Mutating a minibinder against a TF-B3 domain

The target is a TF-B3 domain-containing protein from Camelineae.

Target sequence: MVDTELYPDKPFDADSPWNILITLTPSDIGLSNMITFPKEIVENKMLPFLPDNFIGYLDFFDFDTEVVTTLTVKEDADGNFQFHGWSMVLQRKNYKTGDIIGFWSDAYNSRFNFQLLMIA

Starting binder sequence: MKRFLPNAIYKLLKHAVKSNKVNKKNFFEFVDDFSERFIKRFLEVLAENLGFTGGSAAEEPKEQLRKALRQAAKRIYKKYFER

Co-folded model of the target and the binder:
């Protein structure tokens, strides 16, 4: 009905939302300022959707607050990927260990989207 | 015991309705199609991440999702399409 024509010309697809699930650990909600993604998830579900000139920054759009946060990608010693700057997201919503966040790529907007999906 | 947040499902469906040029005439057809495709794919993601196999273990989350999507659809229809 309403302002659907004001959105980008690519329709929102049923096949991508919440295709990445991250269960928050104590480290993800503590003072570390980072959220850790397993290497498999990054390589299989994130990297293929990045621009060829990726330089280690990713925009994350919070579907609940409608705020974009730019995070810095760093690899840890075990090969997992850390996204730094996460404390800014934690300040906007009360997240707890065991909560599940769903992420998905949005190549049209050059970002990843996320939502808090499930609570313990 | 983890629970789905109904507001997350509502916001997801609202965005899908807004971005897909949905109107009053095709609203419920769109919602039915979107919901079936979304649930099928998302149950596969849940199985991978929570370690359950299909059968009876998949039926409870499937019905919870269907119910939440139907309720979200009613809210969206009332707010945006019933004037």
């Amino acid at each position: 009905m309403v302002d659907t024509e004001l959105y980008p010309d690519k329709p929102f697809d049923a096949d991508s939302p919440w295709n990445i699930l991250i269960t928050l650990t104590p480290s993800d909600i503590g003072l570390s300022n980072m959220i850790t993604f397993p290497k498999e998830i990054v390589e299989n579900k994130m990297l293929p959707f990045l621009p060829d000139n990726f330089i280690g920054y990713l925009d994350f759009f919070d579907f609940d607050t409608e705020v974009v946060t730019t995070l810095t990608v760093k690899e840890d010693a075990d090969g997992n990927f850390q996204f730094h700057g996460w404390s800014m997201v934690l300040q906007r919503k009360n997240y707890k260990t065991g909560d599940i966040i769903g992420f998905w790529s949005d190549a049209y907007n050059s970002r990843f989207n996320f939502q808090l999906l499930m609570i313990a | 015991m983890k629970r789905f947040l109904p507001n997350a499902i509502y916001k997801l469906l609202k965005h899908a309705v807004k971005s897909n040029k949905v109107n009053k005439k095709n609203f419920f057809e769109f919602v039915d199609d979107f919901s079936e495709r979304f649930i099928k794919r998302f149950l596969e993601v849940l199985a991978e991440n929570l370690g359950f196999t299909g059968g009876s273990a998949a039926e409870e989350p499937k019905e919870q999702l269907r119910k939440a999507l139907r309720q979200a659809a009613k809210r969206i229809y009332k707010k945006y399409f019933e004037r």

All structures and binding outcomes here come from computed models of the complex, and none is measured.

1. What happens when the binder's loop positions take L5Y and N23L? Prediction: the variant is less likely to bind. Y5 keeps leucine's contacts with target L116, L117 and I119 and adds a hydrogen bond to target K93, while position 23 makes no steady contact either way. Binder A8 and I9 lose target W18, so the larger ring may displace the first helix, though the two mutations cannot be separated.

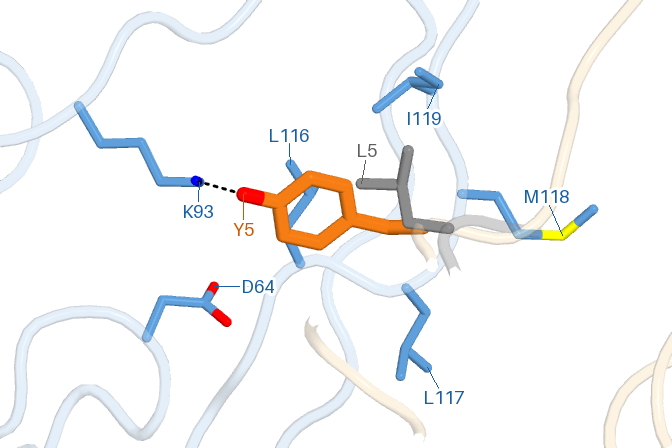
L5Y near target K93, L116, L117 and I119, with the old side chain gray, the new one orange and target residues blue. Here and below, any dashes link polar atoms that lie close in one sampled model; a bond that most other predictions lack is treated as absent in the text.

2. How do M1S and F4W, in the binder's N-terminal loop, fare? Prediction: a gain. Position 1 only grazes the target before and after. F4 rests on target M118, and the broader tryptophan reaches target W18 as well. That added nonpolar contact is the likelier cause, although it is not tested alone. Both mutations enter the parent sequence, the running best on which the next variant is built.

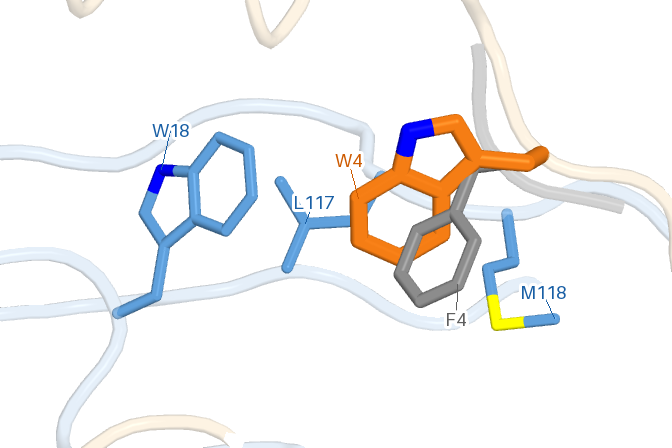
F4W beside target W18, L117 and M118.

3. What does F42A do in the binder's second helix? Prediction: it comes out behind the parent sequence. Phenylalanine lies against target W18 and L21, whereas alanine scarcely reaches W18 and loses L21. A methyl group is probably too small to cover this hydrophobic patch.

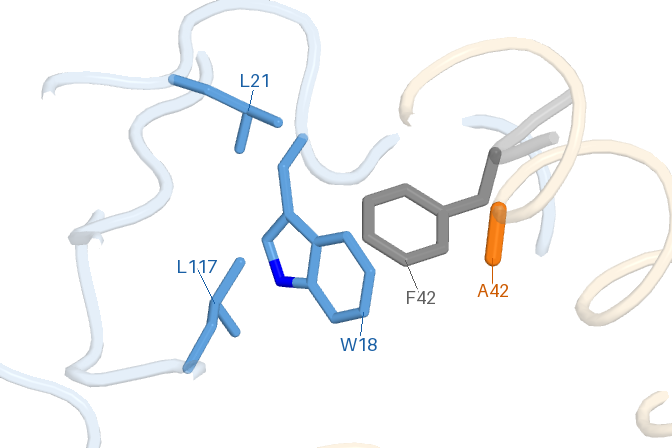
F42A with target W18, L21 and L117.

4. What follows from R41Q, one position earlier? Prediction: the variant is more likely to bind, and Q41 is carried forward. Arginine hydrogen-bonds to target N19 and to the backbone of target A14, D15 and P17. Glutamine keeps only the P17 bond, along with the packing on target D15 and S16. The contacts do not explain the improvement, but they show that more hydrogen bonds need not mean a better prediction.

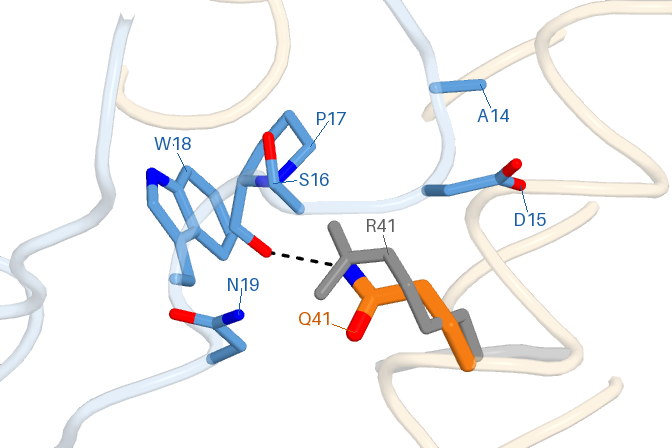
R41Q along target residues A14 to N19.

5. How does the binder respond to I9F in its first helix? Prediction: a large loss. Isoleucine sits against target W18, but phenylalanine hardly meets it. The binder shifts, and its R37 loses a salt bridge with target D13. The rigid ring seems not to fit the space that the branched side chain occupies.

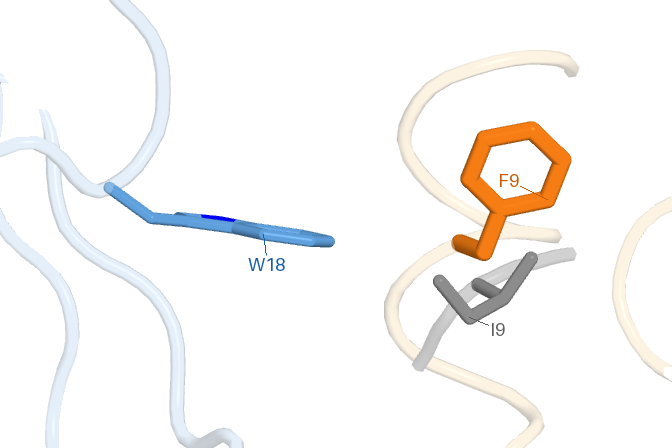
I9F next to target W18.

6. What is the effect of R3K in the N-terminal loop with L12F in the first helix? Prediction: the pair falls behind. The new phenylalanine touches the same target residues as leucine: F12, P17, W18 and W104. However, the binder moves, K3 lacks arginine's backbone hydrogen bond with target I119, and binder K2 leaves target G98 and I100. Extra bulk at position 12 could be levering the loop away, but either mutation may be responsible.

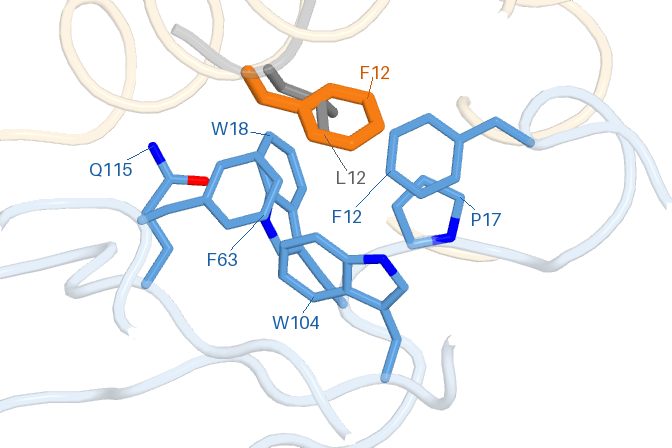
L12F among target F12, P17, W18, F63, W104 and Q115.

7. And what of I9Y? Prediction: the variant is much less likely to bind. Like phenylalanine, tyrosine gives up nearly all of isoleucine's contact with target W18 and shifts the binder. Binder L12 and A16 both lose target F12. Two aromatic substitutions with the same result suggest that room at position 9 is limited.

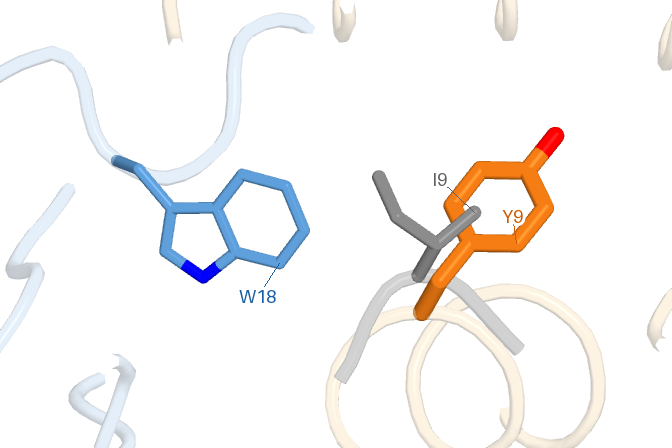
I9Y next to target W18.

8. What comes of pairing L5N with F42Q? Prediction: a loss. N5 keeps the backbone pairing with target L117 and replaces packing on target L116 with a hydrogen bond to that residue's backbone. Q42 still touches target W18 but loses target L21. Since alanine at 42 also loses L21 and falls behind, the polar glutamine is the stronger suspect.

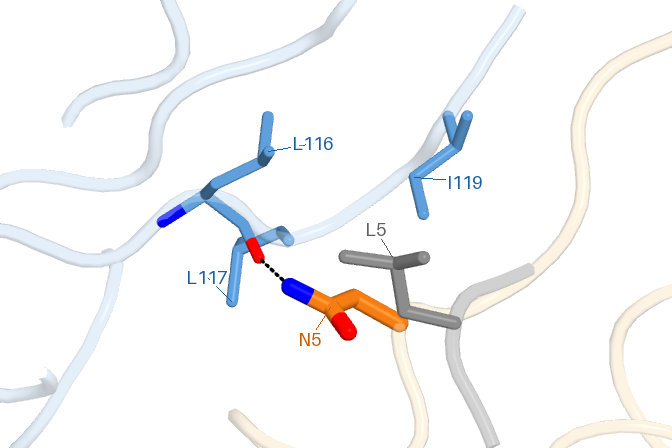
L5N beside target L116, L117 and I119.

9. Where do L5I and the first-helix mutation H15F leave the design? Prediction: far behind the parent sequence. I5 reproduces leucine's contacts. F15 keeps histidine's contacts with target F12 and F63 and adds target Y7 and P8, while binder K2 loses its hydrogen bond to the backbone of target G98. These small changes do not account for so large a drop, and neither mutation can be singled out.

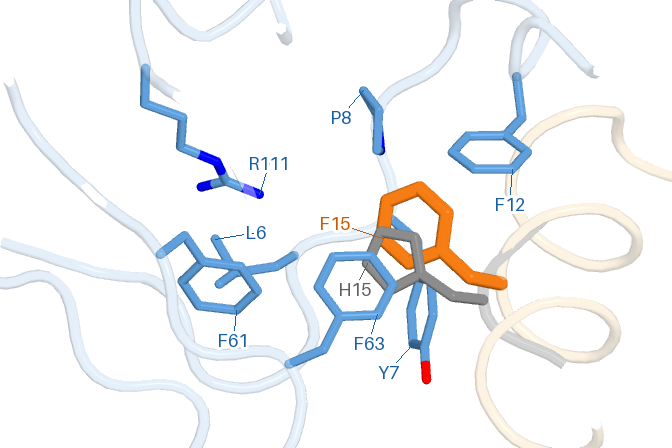
H15F with target Y7, P8, F12 and F63 among its neighbors.

10. What happens when L5N is combined with F38L in the second helix? Prediction: the variant comes out ahead, and both mutations are kept. N5 again bonds to the backbone of target L116, a suitable partner for an amide at a strand's edge. L38 covers target P17 and W18 as phenylalanine does, with less bulk, and binder L12 gains target F63. The credit cannot be divided, but the result adds to the suspicion against F42Q in variant 8.

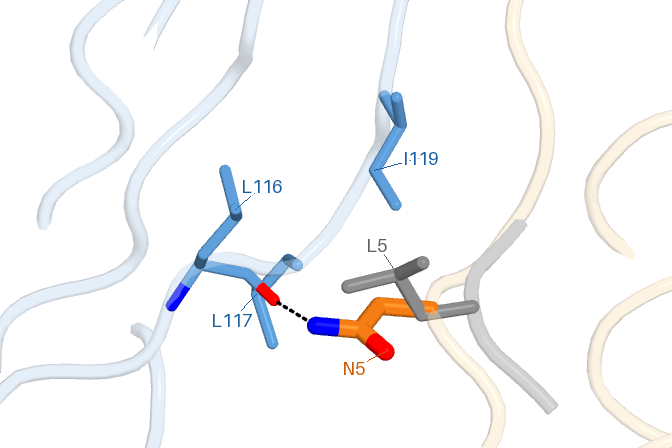
L5N alongside target L116, L117 and I119.

11. How do I9V and L12I affect the first helix? Prediction: no clear change, so the parent sequence stays. The shorter V9 has no steady contact with target W18. I12 retains target F12, P17, W18, F63 and W104, losing only Q115. Modest aliphatic swaps appear tolerated here, at least together, which suggests that the rings at position 9 cost more through crowding than through the lost W18 contact.

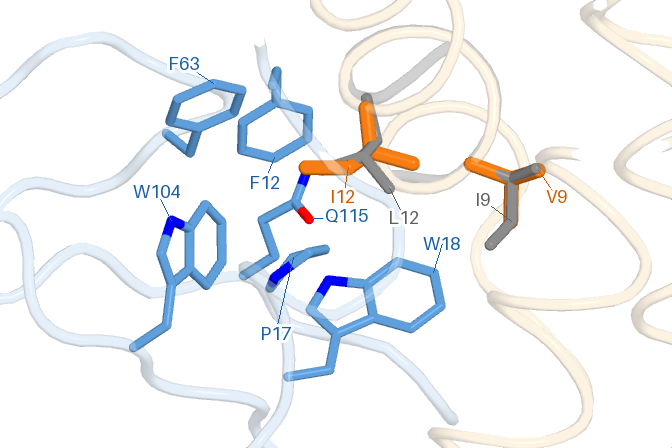
L12I and I9V with target F12, P17, W18, F63, W104 and Q115.

12. What results from N5W together with S19F in the first helix? Prediction: binding becomes much less likely. W5 packs against target K93 and L116 but gives up asparagine's hydrogen bond to the L116 backbone. S19 touches target P11 and bonds to the backbone of target F12, while F19 only brushes that loop. Each mutation replaces a small hydrogen-bonding side chain with a large ring, and either or both may be costly.

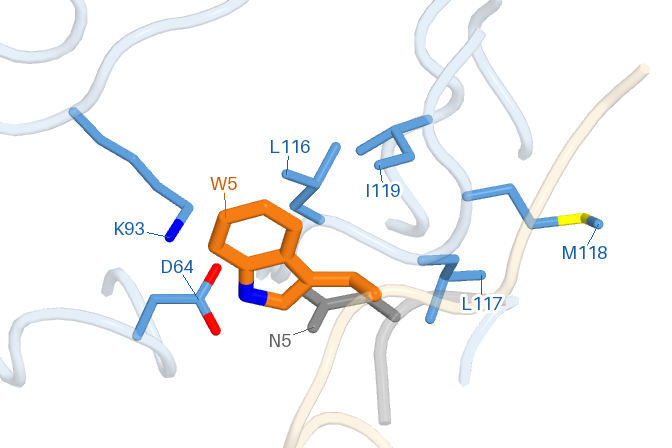
N5W near target K93, L116, L117 and I119.

13. What do N20V in the first helix and Q41N in the second bring? Prediction: a loss. N20 contacts target P11 and hydrogen-bonds to the backbone of target F12, and valine, lacking a polar side chain, keeps neither interaction. N41 stays on target D15 and adds a bond to its backbone. Losing the anchor at position 20 is the more plausible cause, though it is not isolated.

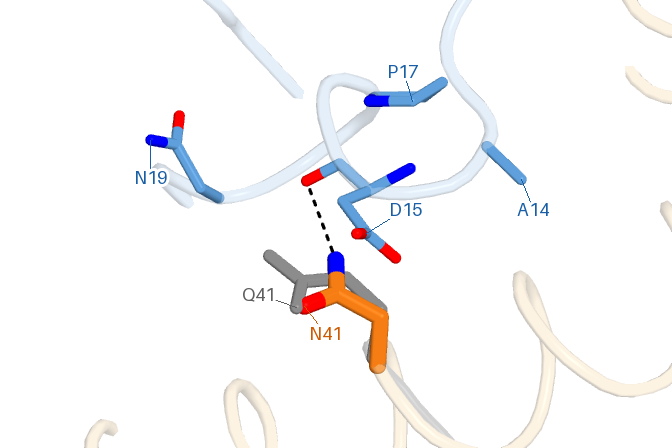
Q41N with target A14, D15, P17 and N19.

14. How does the binder fare with A16L in the first helix and K21L in the loop after it? Prediction: it comes out behind. Position 21 has no steady target contact in either form. L16 presses on target F12, which alanine only skims, but binder S19 loses both target P11 and its bond to the F12 backbone. The added bulk may push this target loop away from the serine.

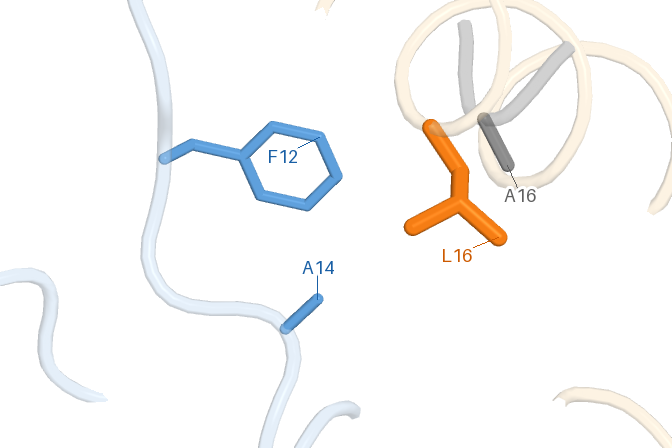
A16L beside target F12 and A14.

15. What does R3K do alone? Prediction: about level with the parent sequence, which is retained. Lysine loses arginine's packing on target I119 but keeps the backbone hydrogen bond, which needs no particular side chain. This points toward L12F as the problem in variant 6, although the parent sequence has changed since then.

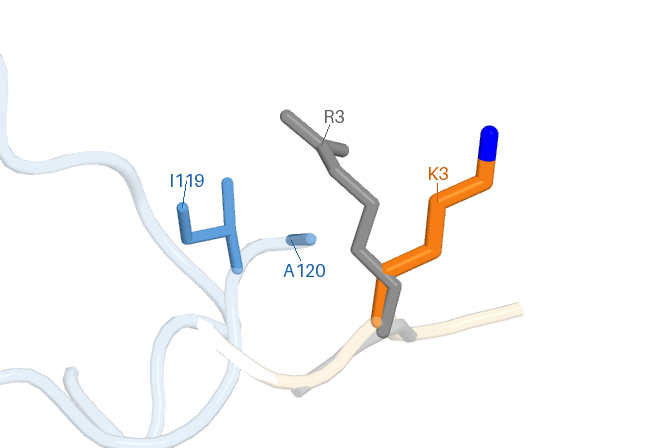
R3K beside target I119 and A120.

16. What is the effect of K2L in the N-terminal loop? Prediction: neither gain nor loss, and the mutation is not kept. Leucine retains target I100 and M118 and trades target G98 and I119 for A120. Lysine's hydrocarbon stem and leucine probably serve this nonpolar surface similarly, with little need for the charge.

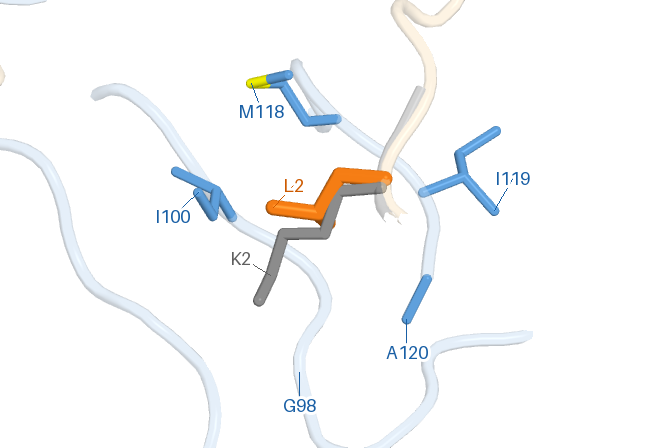
K2L among target G98, I100, M118, I119 and A120.

The best design is variant 10, which carries M1S, F4W, L5N, F38L and R41Q. It shows a large predicted gain over the starting binder, and its interface is modelled with confidence.

Final binder sequence: SKRWNPNAIYKLLKHAVKSNKVNKKNFFEFVDDFSERLIKQFLEVLAENLGFTGGSAAEEPKEQLRKALRQAAKRIYKKYFER

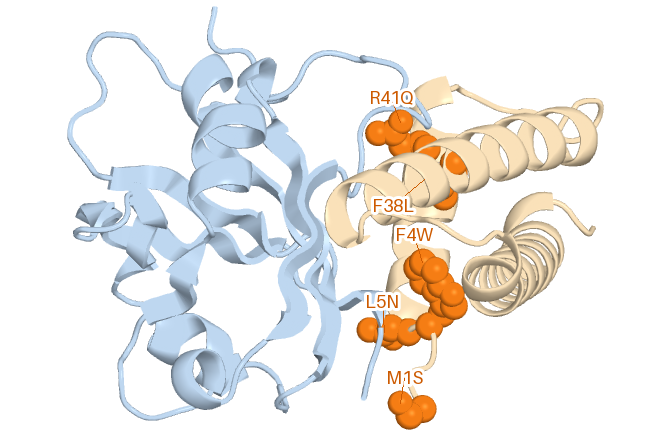
The whole final complex, with the target pale blue, the binder pale orange and the side chains that differ from the start as orange spheres.

The predictions favor a binder whose N-terminal loop pairs with the target's C-terminal stretch, through backbone bonds from binder positions 3 and 5 to target I119 and L117. The best design has tryptophan at 4, spanning target W18 and M118, and asparagine at 5, bonding to the target backbone. Binder positions 2 and 3 tolerate the swaps tried singly.

Around target F12, P17 and W18, the models favor aliphatic side chains at binder positions 9, 12 and 38, with phenylalanine at 42 to cover target L21. Along the target's P11 to D15 loop, they favor keeping binder H15 and a small A16, polar S19 and N20 to bond with the backbone, and glutamine over arginine at 41. Binder R37 supplies a salt bridge to target D13, though it is never varied.

The clearest things to avoid, by these predictions, are aromatic rings at binder position 9 and alanine at 42. Rings at binder positions 5, 12, 15 and 19, leucine at 16, valine at 20 and glutamine at 42 are also suspect, but each appears only alongside another mutation.